# Swaps in an antibody Fv designed against an anti-sigma factor antagonist

Target, a bacterial anti-sigma factor antagonist: MTVETKENGNEITIKPVGRLDTTTAPQLEIQINAVLEKAEQLILDFEELEYLSSAGLRVLLSAHKAFMKKGSGKMLICHVNETIYEVFEVTGFLDILNIE

Starting Fv: VH: QVQLQQSDAELVKPGASVKISCKASGYDFDLITLHWVKQKPEQGLEWIGYIRVVLDDTKYNEKFKGKATLTADKSSSTAYMQLNSLTSEDSAVYFCKMSAAFYWGQGTTLTVSS VL: DIVMTQSQKFMSTSLGNRVSVTCKASQNVGRRLAWFQQKPGQSPKTLIYSASKRISGVPDRFTGSGSGTDFTLTINNVQSEDLAEYFCQQYSGGKLTFGGGTKLEIK

Predicted complex (target, then binder):
């Protein structure tokens, strides 16, 4: 998995490419944590994400909770393919995460 | 193919407790959200709550707090609902369902009778 | 809680006709709306999720439409096996609430 990061002021876009699984989830977690304090909006662009495991879901939940605890900023997930969208529906994450 | 197999019908006395099981197969159990639903004849459907296995958390309909307890056992891919302090109002068919929208178990009939 | 209303308790039709079952939500639920079918003595069977997406194996004569608060299940070319009760269900916000059901009958 590769992770691309772009910053435009306090708007940060992180684009994971490939698979978000047990072996790769820590890479995304590190990138999110690195920007947490300065991000007023974090955009996770899933356009090139092919697979999402339970380990990946835990990283997304942890990041969401971190923004809630911080009290400022938002995390948004976009460009989710149909397979990953079904994972969010099955797990109930559509009720937790901000997904477009 | 996803399958939800529920435990057999129960006949119990008022004041007792019962534990209904729901064994899931055909999907990764760690990713499952299992909902529980009550259906009485002629009275529509009521949501009891859910357990989200990936998050190890539960949410309850306020009406069922203290009445129902939801648990899961990852090693057996089985979710459980315990109902306490049973009364005749608890007599119903209880369904587990996988996720908010998708699959239903076959139902477990609970009869509370003196 | 989000109240789901199916104003049509009963609908009567003939084989081969088109019928539409309506459902209204008291609040905006986006597309997080499902339709399920229940025949007497049987467990429910989900037909439609995300307002318009069919579950695999569901005949294409079943279609869902709508978003927000107003939803419709349309059954084209009604078959004898379609005689059942139809329920809408919302799944926005983690809680589930259900419509009261619409019974489809043949005259």
């Amino acid at each position: 998995m590769t992770v691309e990061t772009k910053e435009n002021g306090n708007e940060i876009t992180i684009k994971p490419v490939g698979r978000l699984d047990t072996t790769t989830a820590p890479q995304l977690e590190i990138q999110i944590n690195a920007v947490l304090e300065k991000a007023e909006q974090l955009i996770l662009d899933f356009e090139e994400l092919e697979y999402l495991s339970s380990a990946g879901l835990r990283v997304l939940l942890s990041a969401h909770k971190a923004f809630m605890k911080k009290g400022s900023g938002k995390m948004l997930i976009c460009h989710v393919n149909e397979t990953i969208y079904e994972v969010f529906e099955v797990t109930g994450f559509l009720d937790i995460l901000n997904i477009e | 193919q996803v399958q939800l197999q529920q435990s057999d019908a129960e006949l119990v006395k008022p004041g007792a407790s019962v534990k209904i099981s729901c064994k899931a197969s055909g999907y990764d159990f760690d990713l499952i959200t299992l909902h529980w639903v009550k259906q009485k004849p002629e009275q529509g459907l009521e949501w009891i709550g859910y357990i989200r296995v990936v998050l190890d958390d539960t949410k309850y309909n306020e009406k069922f707090k203290g009445k129902a307890t939801l648990t899961a056992d990852k090693s057996s891919s089985t979710a459980y609902m315990q109902l306490n302090s049973l009364t005749s109002e608890d007599s119903a068919v209880y369904f587990c369902k996988m996720s908010a929208a998708f699959y239903w178990g076959q139902g477990t009939t609970l009869t509370v009778s003196s | 809680d989000i109240v789901m209303t199916q104003s049509q308790k009963f609908m009567s039709t003939s084989l081969g006709n088109r019928v539409s079952v309506t459902c209204k939500a008291s609040q905006n639920v986006g597309r997080r709306l499902a339709w399920f079918q229940q025949k007497p003595g049987q467990s429910p069977k989900t037909l439609i999720y995300s307002a318009s997406k069919r579950i695999s194996g569901v005949p294409d004569r079943f279609t869902g439409s709508g978003s927000g608060t107003d939803f419709t299940l349309t059954i084209n070319n009604v078959q004898s096996e379609d005689l059942a009760e139809y329920f809408c269900q919302q799944y926005s916000g983690g809680k589930l609430t259900f419509g009261g059901g619409t019974k489809l009958e043949i005259k």

The site was largely helical. In the starting model, the heavy chain (HC) covered target Ser54, Arg58, Leu61, Val90, Thr91, Phe93 and Ile96, while the light chain (LC) met Leu94 and the acidic Glu86, Glu89 and Asp95. Binder residues carry HC or LC, and all others belong to the target. Numbering is sequential along each chain.

All structures and outcomes were computed, and none was confirmed by experiment. Each mutant was compared with its parent sequence, the best design at that point.

1. Engineered into the parent sequence, HC p.Leu31Ser + LC p.Arg32Lys was predicted to loosen binding greatly. HC Leu31 had rested against Ser54 and Thr91, while LC Arg32 had hydrogen-bonded to the Leu94 backbone and formed a salt bridge with Asp95. The mutant could not be placed reliably. Serine offers less nonpolar surface and lysine fewer hydrogen-bonding options, so either swap may have hurt.

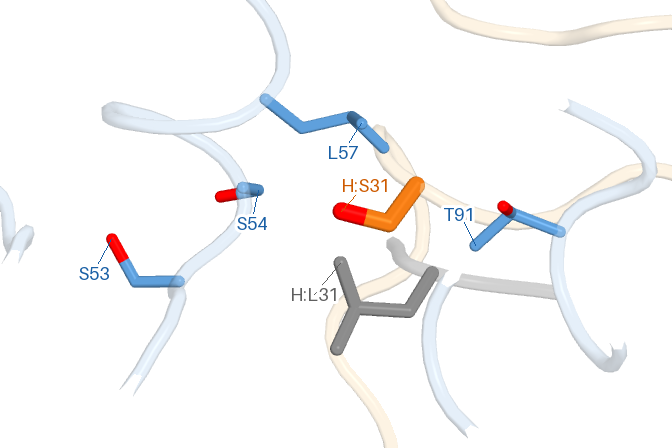
HC p.Leu31Ser beside target Ser53, Ser54, Leu57 and Thr91, with the old side chain gray, the new one orange and target residues blue. The close-ups each come from a single predicted structure, whose polar contacts are dashed; the description keeps to bonds found in a majority of the models.

2. Relative to the parent sequence, HC p.Leu55Val + LC p.Arg31Ile seemed to disfavor complex formation in the model. HC Leu55 had lain against Leu61, and LC Arg31 had only grazed Tyr85. A shorter valine might fall short of Leu61, but the mutant's placement was uncertain and neither swap was tested alone.

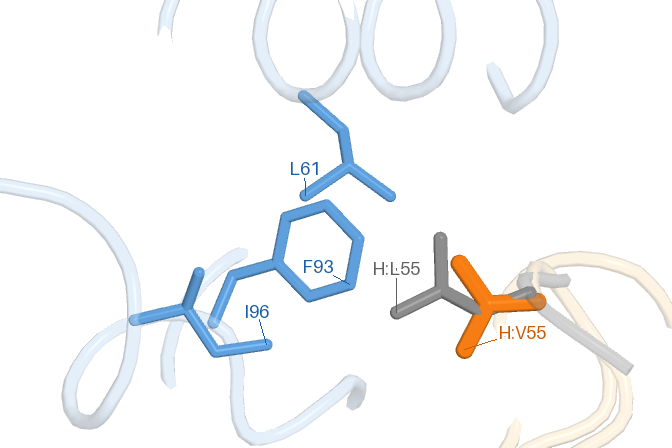
HC p.Leu55Val with target Leu61, Phe93 and Ile96.

3. The LC p.Ser92Gly mutant was expected to bind about as well as the parent sequence and was not kept. Neither residue at this CDR-L3 position made a lasting target contact, which probably explains why removing the side chain mattered little.

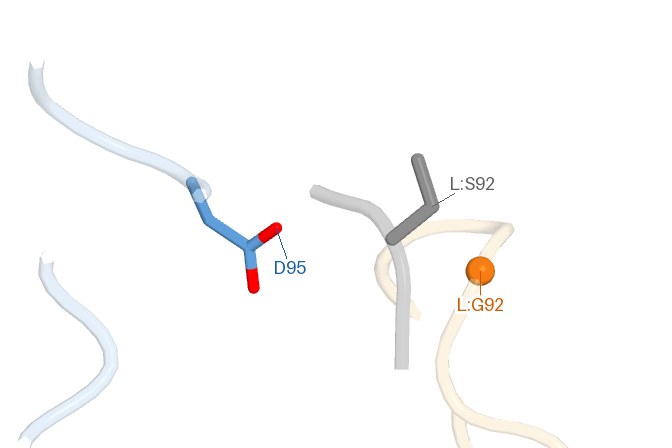
LC p.Ser92Gly with target Asp95.

4. Mutant HC p.Leu31Asp was classified by prediction as strongly affinity-reducing. A short, charged side chain replaced the CDR-H1 leucine that had touched Ser54 and Thr91, and no dependable bound arrangement emerged. Burying a carboxylate without a compensating partner is costly, so this single swap suggested that the position favored nonpolar packing.

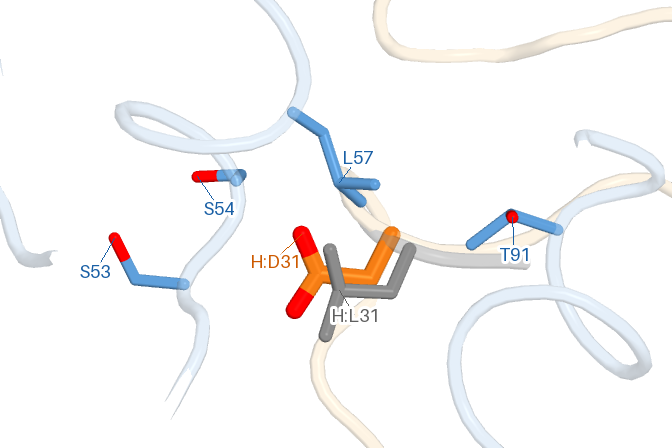
HC p.Leu31Asp laid onto the earlier design's pose, with target Ser53, Ser54, Leu57 and Thr91.

5. The LC p.Tyr49Val swap was roughly neutral for predicted affinity and was not carried forward. The framework tyrosine had hydrogen-bonded to Glu86 and leaned on Glu89, whereas valine merely brushed Glu89. LC Tyr91 also lost its packing there. New contacts of HC Tyr27 with Thr91, HC Leu31 with Phe93 and HC Phe102 with Glu89 may have offset these losses.

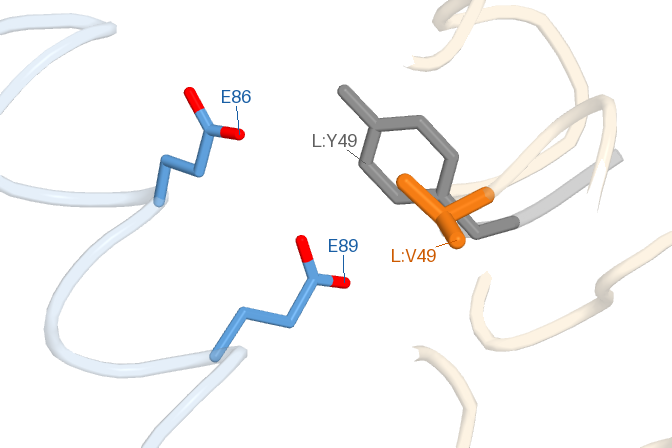
LC p.Tyr49Val with target Glu86 and Glu89.

6. Introduced into the parent sequence, HC p.Leu31Ile + HC p.Ser99Gly tightened predicted binding, and both swaps were kept. HC Ile31 retained the contacts with Ser54 and Thr91. In CDR-H3, HC Ser99 had pressed on Val90, while glycine only skimmed Glu89 and Val90. Val90 gained a main-chain hydrogen bond with HC Thr33 and contact with HC Met98, and HC Tyr27 bonded to Glu86, although LC Tyr91 let go of Glu89. Glycine may have let the loops settle around Val90, but this pair alone could not assign the credit.

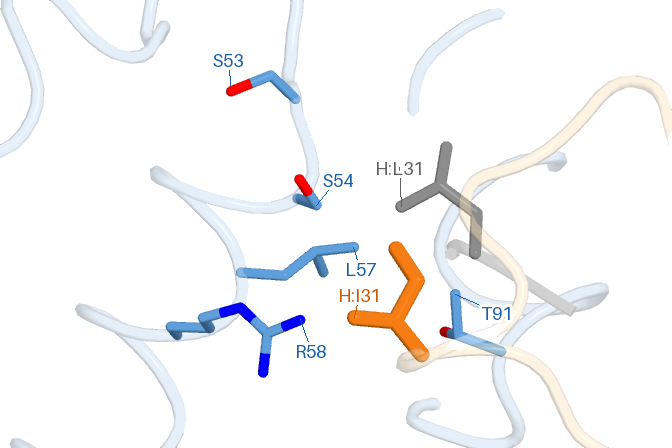
HC p.Leu31Ile with target Ser53, Ser54, Leu57, Arg58 and Thr91.

7. The HC p.Val54Ile mutant was expected to bind more avidly than the parent sequence and replaced it. Valine at this CDR-H2 position had contacted Phe93, and isoleucine reached Leu61 as well. Elsewhere, HC Tyr27 gained contact with Val87. The extra carbon probably filled more of the hydrophobic patch while preserving valine's branching next to the backbone.

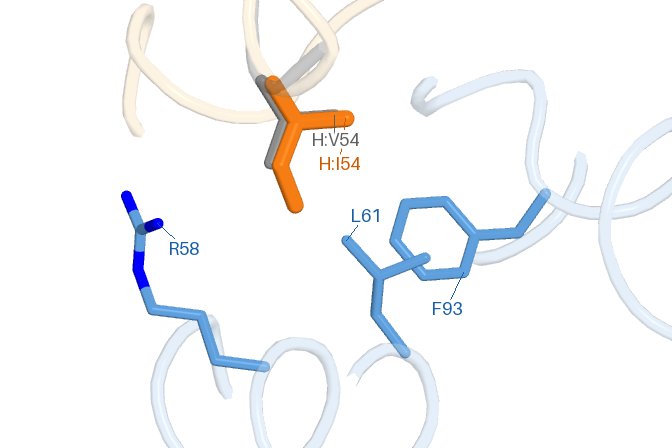
HC p.Val54Ile with target Arg58, Leu61 and Phe93.

8. Mutant HC p.Ile31Phe + HC p.Ile54Leu was computed to be affinity-reducing. HC Ile31 had touched Ser54, Leu57 and Thr91; phenylalanine kept the first two but traded Thr91 for Arg58. HC Leu54 held Phe93 and lost Leu61, while HC Ile32 gained contact with Val90. Both replacements were hydrophobic, so shape probably mattered at one or both positions.

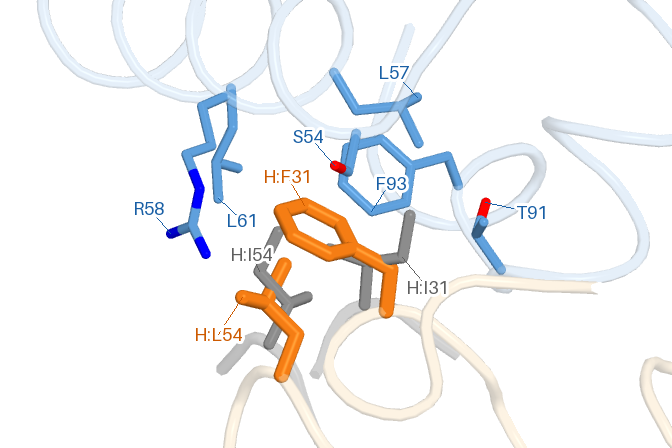
HC p.Ile31Phe + HC p.Ile54Leu with target Ser54, Leu57, Arg58, Leu61, Thr91 and Phe93.

9. The swaps HC p.Asp28Asn + HC p.Gly99Ser sharply reduced predicted affinity. HC Asp28 had touched and hydrogen-bonded to Ser54, but asparagine found no stable partner. HC Ser99 bonded to Glu89 and lay against Glu89 and Val90. Despite further gains elsewhere, HC Tyr27 lost its bond to Glu86 and HC Tyr103 its contact with Val90. The new interactions apparently did not repay the lost ones.

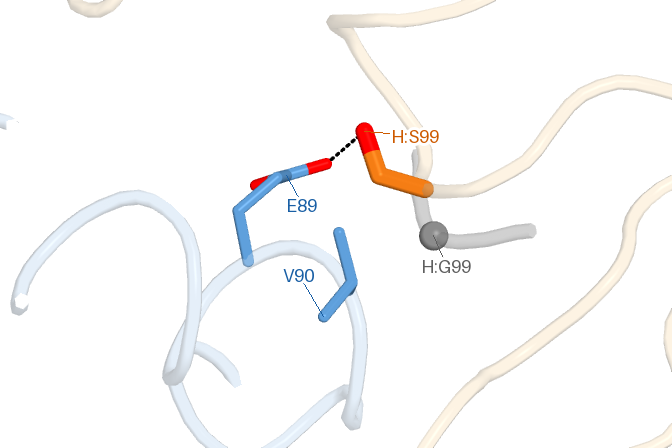
HC p.Gly99Ser with target Glu89 and Val90.

10. Built into the parent sequence, HC p.Ala100Tyr + HC p.Tyr103Asn greatly loosened modelled binding. The HC Ala100 backbone had bonded to Glu89. In a shifted pose, tyrosine instead touched Gly92 and bonded to Asp95 and the Val90 backbone. HC Asn103 kept none of the former tyrosine's contacts with Glu86 and Val90, and HC Tyr27 lost contacts along the same helix. Added bulk at one position, a missing ring at the other, or both may have unseated CDR-H3.

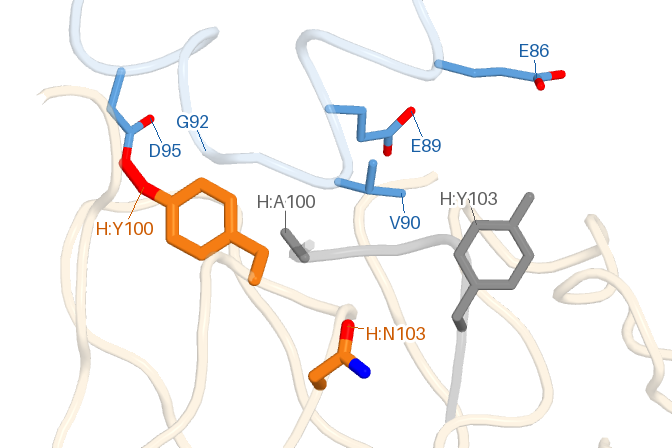
HC p.Ala100Tyr + HC p.Tyr103Asn with target Glu86, Glu89, Val90, Gly92 and Asp95.

11. Relative to the parent sequence, HC p.Ile32Leu + LC p.Gly93Phe was predicted to favor complex formation, and both swaps were carried forward. HC Ile32 had scarcely reached Val90 and Thr91, whereas leucine sat against Val90. LC position 93 only grazed Asp95 before and after. Better hydrophobic cover of Val90 was a plausible cause, although neither swap was isolated.

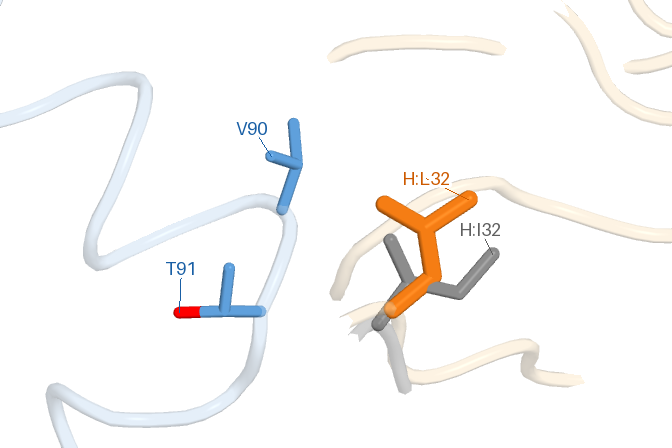
HC p.Ile32Leu with target Val90 and Thr91.

12. The HC p.Gly99Glu mutant was expected to bind far less avidly than the parent sequence. Glycine had sat lightly beside Glu89 and Val90. With glutamate the Fv moved, placing the new side chain against Gly92 and near the like-charged Asp95. HC Tyr27 lost Glu86 and Val90, and new salt bridges from HC Asp28 and HC Asp30 to Arg58 did not compensate. Crowding and charge repulsion probably both contributed.

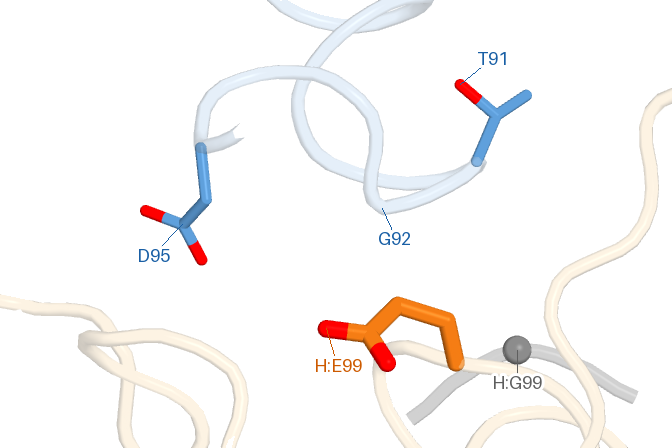
HC p.Gly99Glu with target Thr91, Gly92 and Asp95, the old binder laid onto the new pose.

13. For mutant HC p.Phe102Leu + LC p.Phe93Gly, the predicted class was affinity-reducing. HC Phe102 had spanned Tyr85, Glu86 and Glu89, but leucine met only Val90 in an altered pose. The backbone bonds from HC residues 100 to 102 to Glu89 disappeared. LC position 93 remained at the fringe of Asp95. The broad HC Phe102 ring may have steadied the loop, though a contribution from the LC reversion could not be excluded.

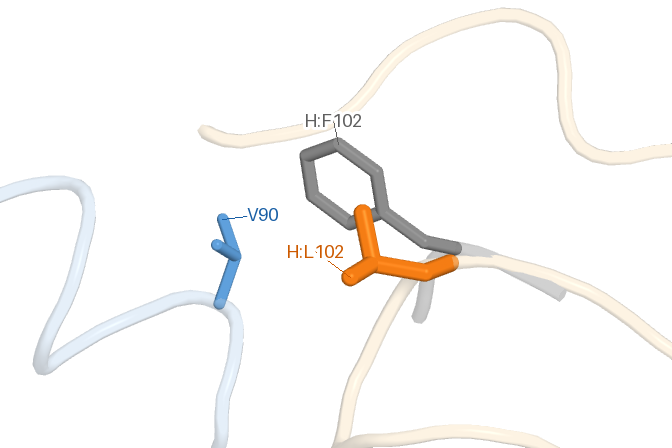
HC p.Phe102Leu with target Val90, the old binder laid onto the new pose.

14. The HC p.Gly99Ser swap, made alone, greatly reduced predicted affinity. Serine pressed on Val90 where glycine had hardly touched it, and the pose changed. HC Ala100 and HC Ala101 lost their backbone bonds to Glu89, and HC Phe102 left Tyr85. Even a small neutral side chain was costly in this background, suggesting that the loop relied on glycine's compactness or backbone freedom.

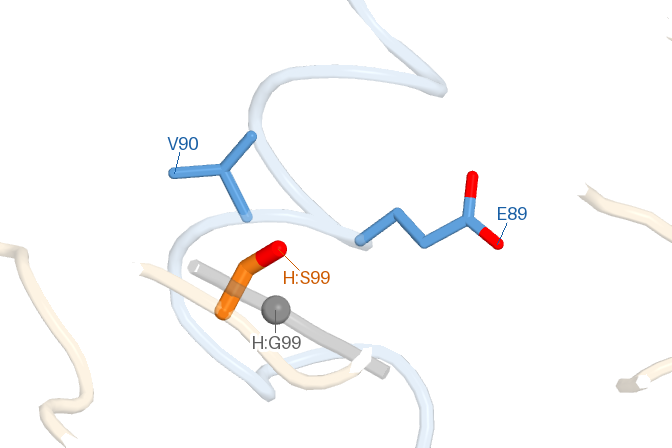
HC p.Gly99Ser beside target Glu89 and Val90.

15. Engineered into the parent sequence, HC p.Gly99Asn + LC p.Phe93Arg was predicted to loosen binding severely. Asparagine exchanged glycine's light contact with Glu89 and Val90 for packing against Thr91, while LC Arg93 remained marginal to Asp95 despite its opposite charge. As in mutant 12, the Fv shifted, gaining salt bridges to Arg58 and losing the hold of HC Tyr27 on Glu86 and Val90. Given the single swaps at HC position 99, loss of glycine was the likelier cause.

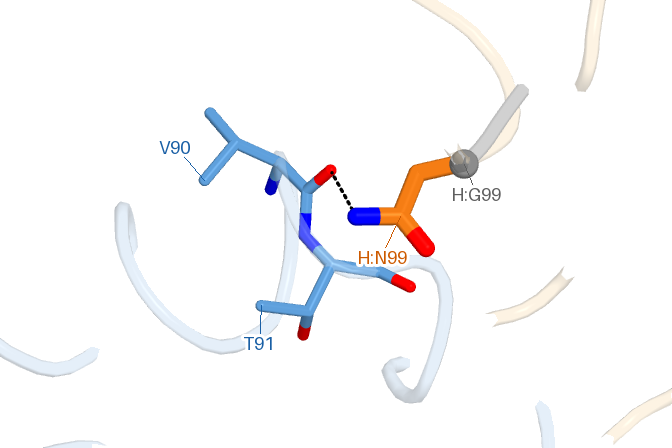
HC p.Gly99Asn with target Val90 and Thr91, the old binder laid onto the new pose.

The best design was mutant 11, which differed from the start by HC p.Leu31Ile + HC p.Ile32Leu + HC p.Val54Ile + HC p.Ser99Gly + LC p.Gly93Phe. Its interface was modelled with confidence, and its predicted binding was far better than that of the starting Fv.

Final Fv: VH: QVQLQQSDAELVKPGASVKISCKASGYDFDILTLHWVKQKPEQGLEWIGYIRVILDDTKYNEKFKGKATLTADKSSSTAYMQLNSLTSEDSAVYFCKMGAAFYWGQGTTLTVSS VL: DIVMTQSQKFMSTSLGNRVSVTCKASQNVGRRLAWFQQKPGQSPKTLIYSASKRISGVPDRFTGSGSGTDFTLTINNVQSEDLAEYFCQQYSFGKLTFGGGTKLEIK

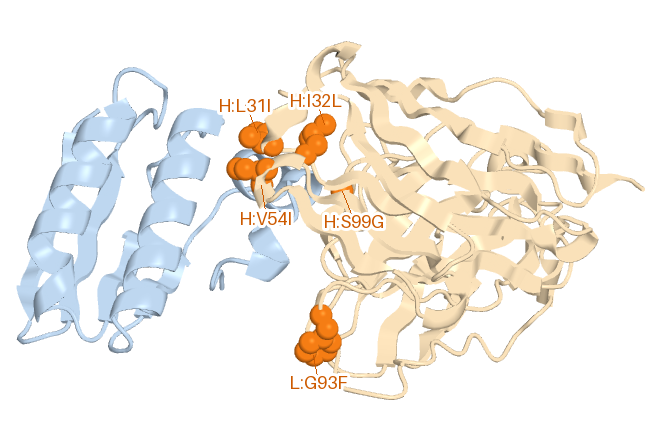
The final complex, with the target pale blue, the binder pale orange and side chains that differ from the start as orange spheres.

Overall, the predictions favored a close fit to the target helix from Tyr85 to Thr91. HC Tyr27, HC Leu32, HC Met98 and HC Tyr103 surrounded Val90, and both tyrosines bonded to Glu86. The backbone of HC residues 100 to 102 engaged Glu89, an arrangement seen with glycine at HC 99, alanine at HC 100 and aromatic rings at HC 102 and HC 103.

On the neighboring hydrophobic patch, the predictions favored medium aliphatic side chains: HC Ile31 against Leu57 and Thr91, HC Ile54 against Leu61 and Phe93, and HC Leu55 against Ile96. Polar contacts from HC Asp28 to Ser54 and LC Arg32 to Leu94 and Asp95 were retained, though tested only in pairs of swaps. The clearest things to avoid were an acidic residue at HC 31 and a side chain at HC 99, along with swaps that gained new contacts at the expense of those around Glu86, Glu89 and Val90.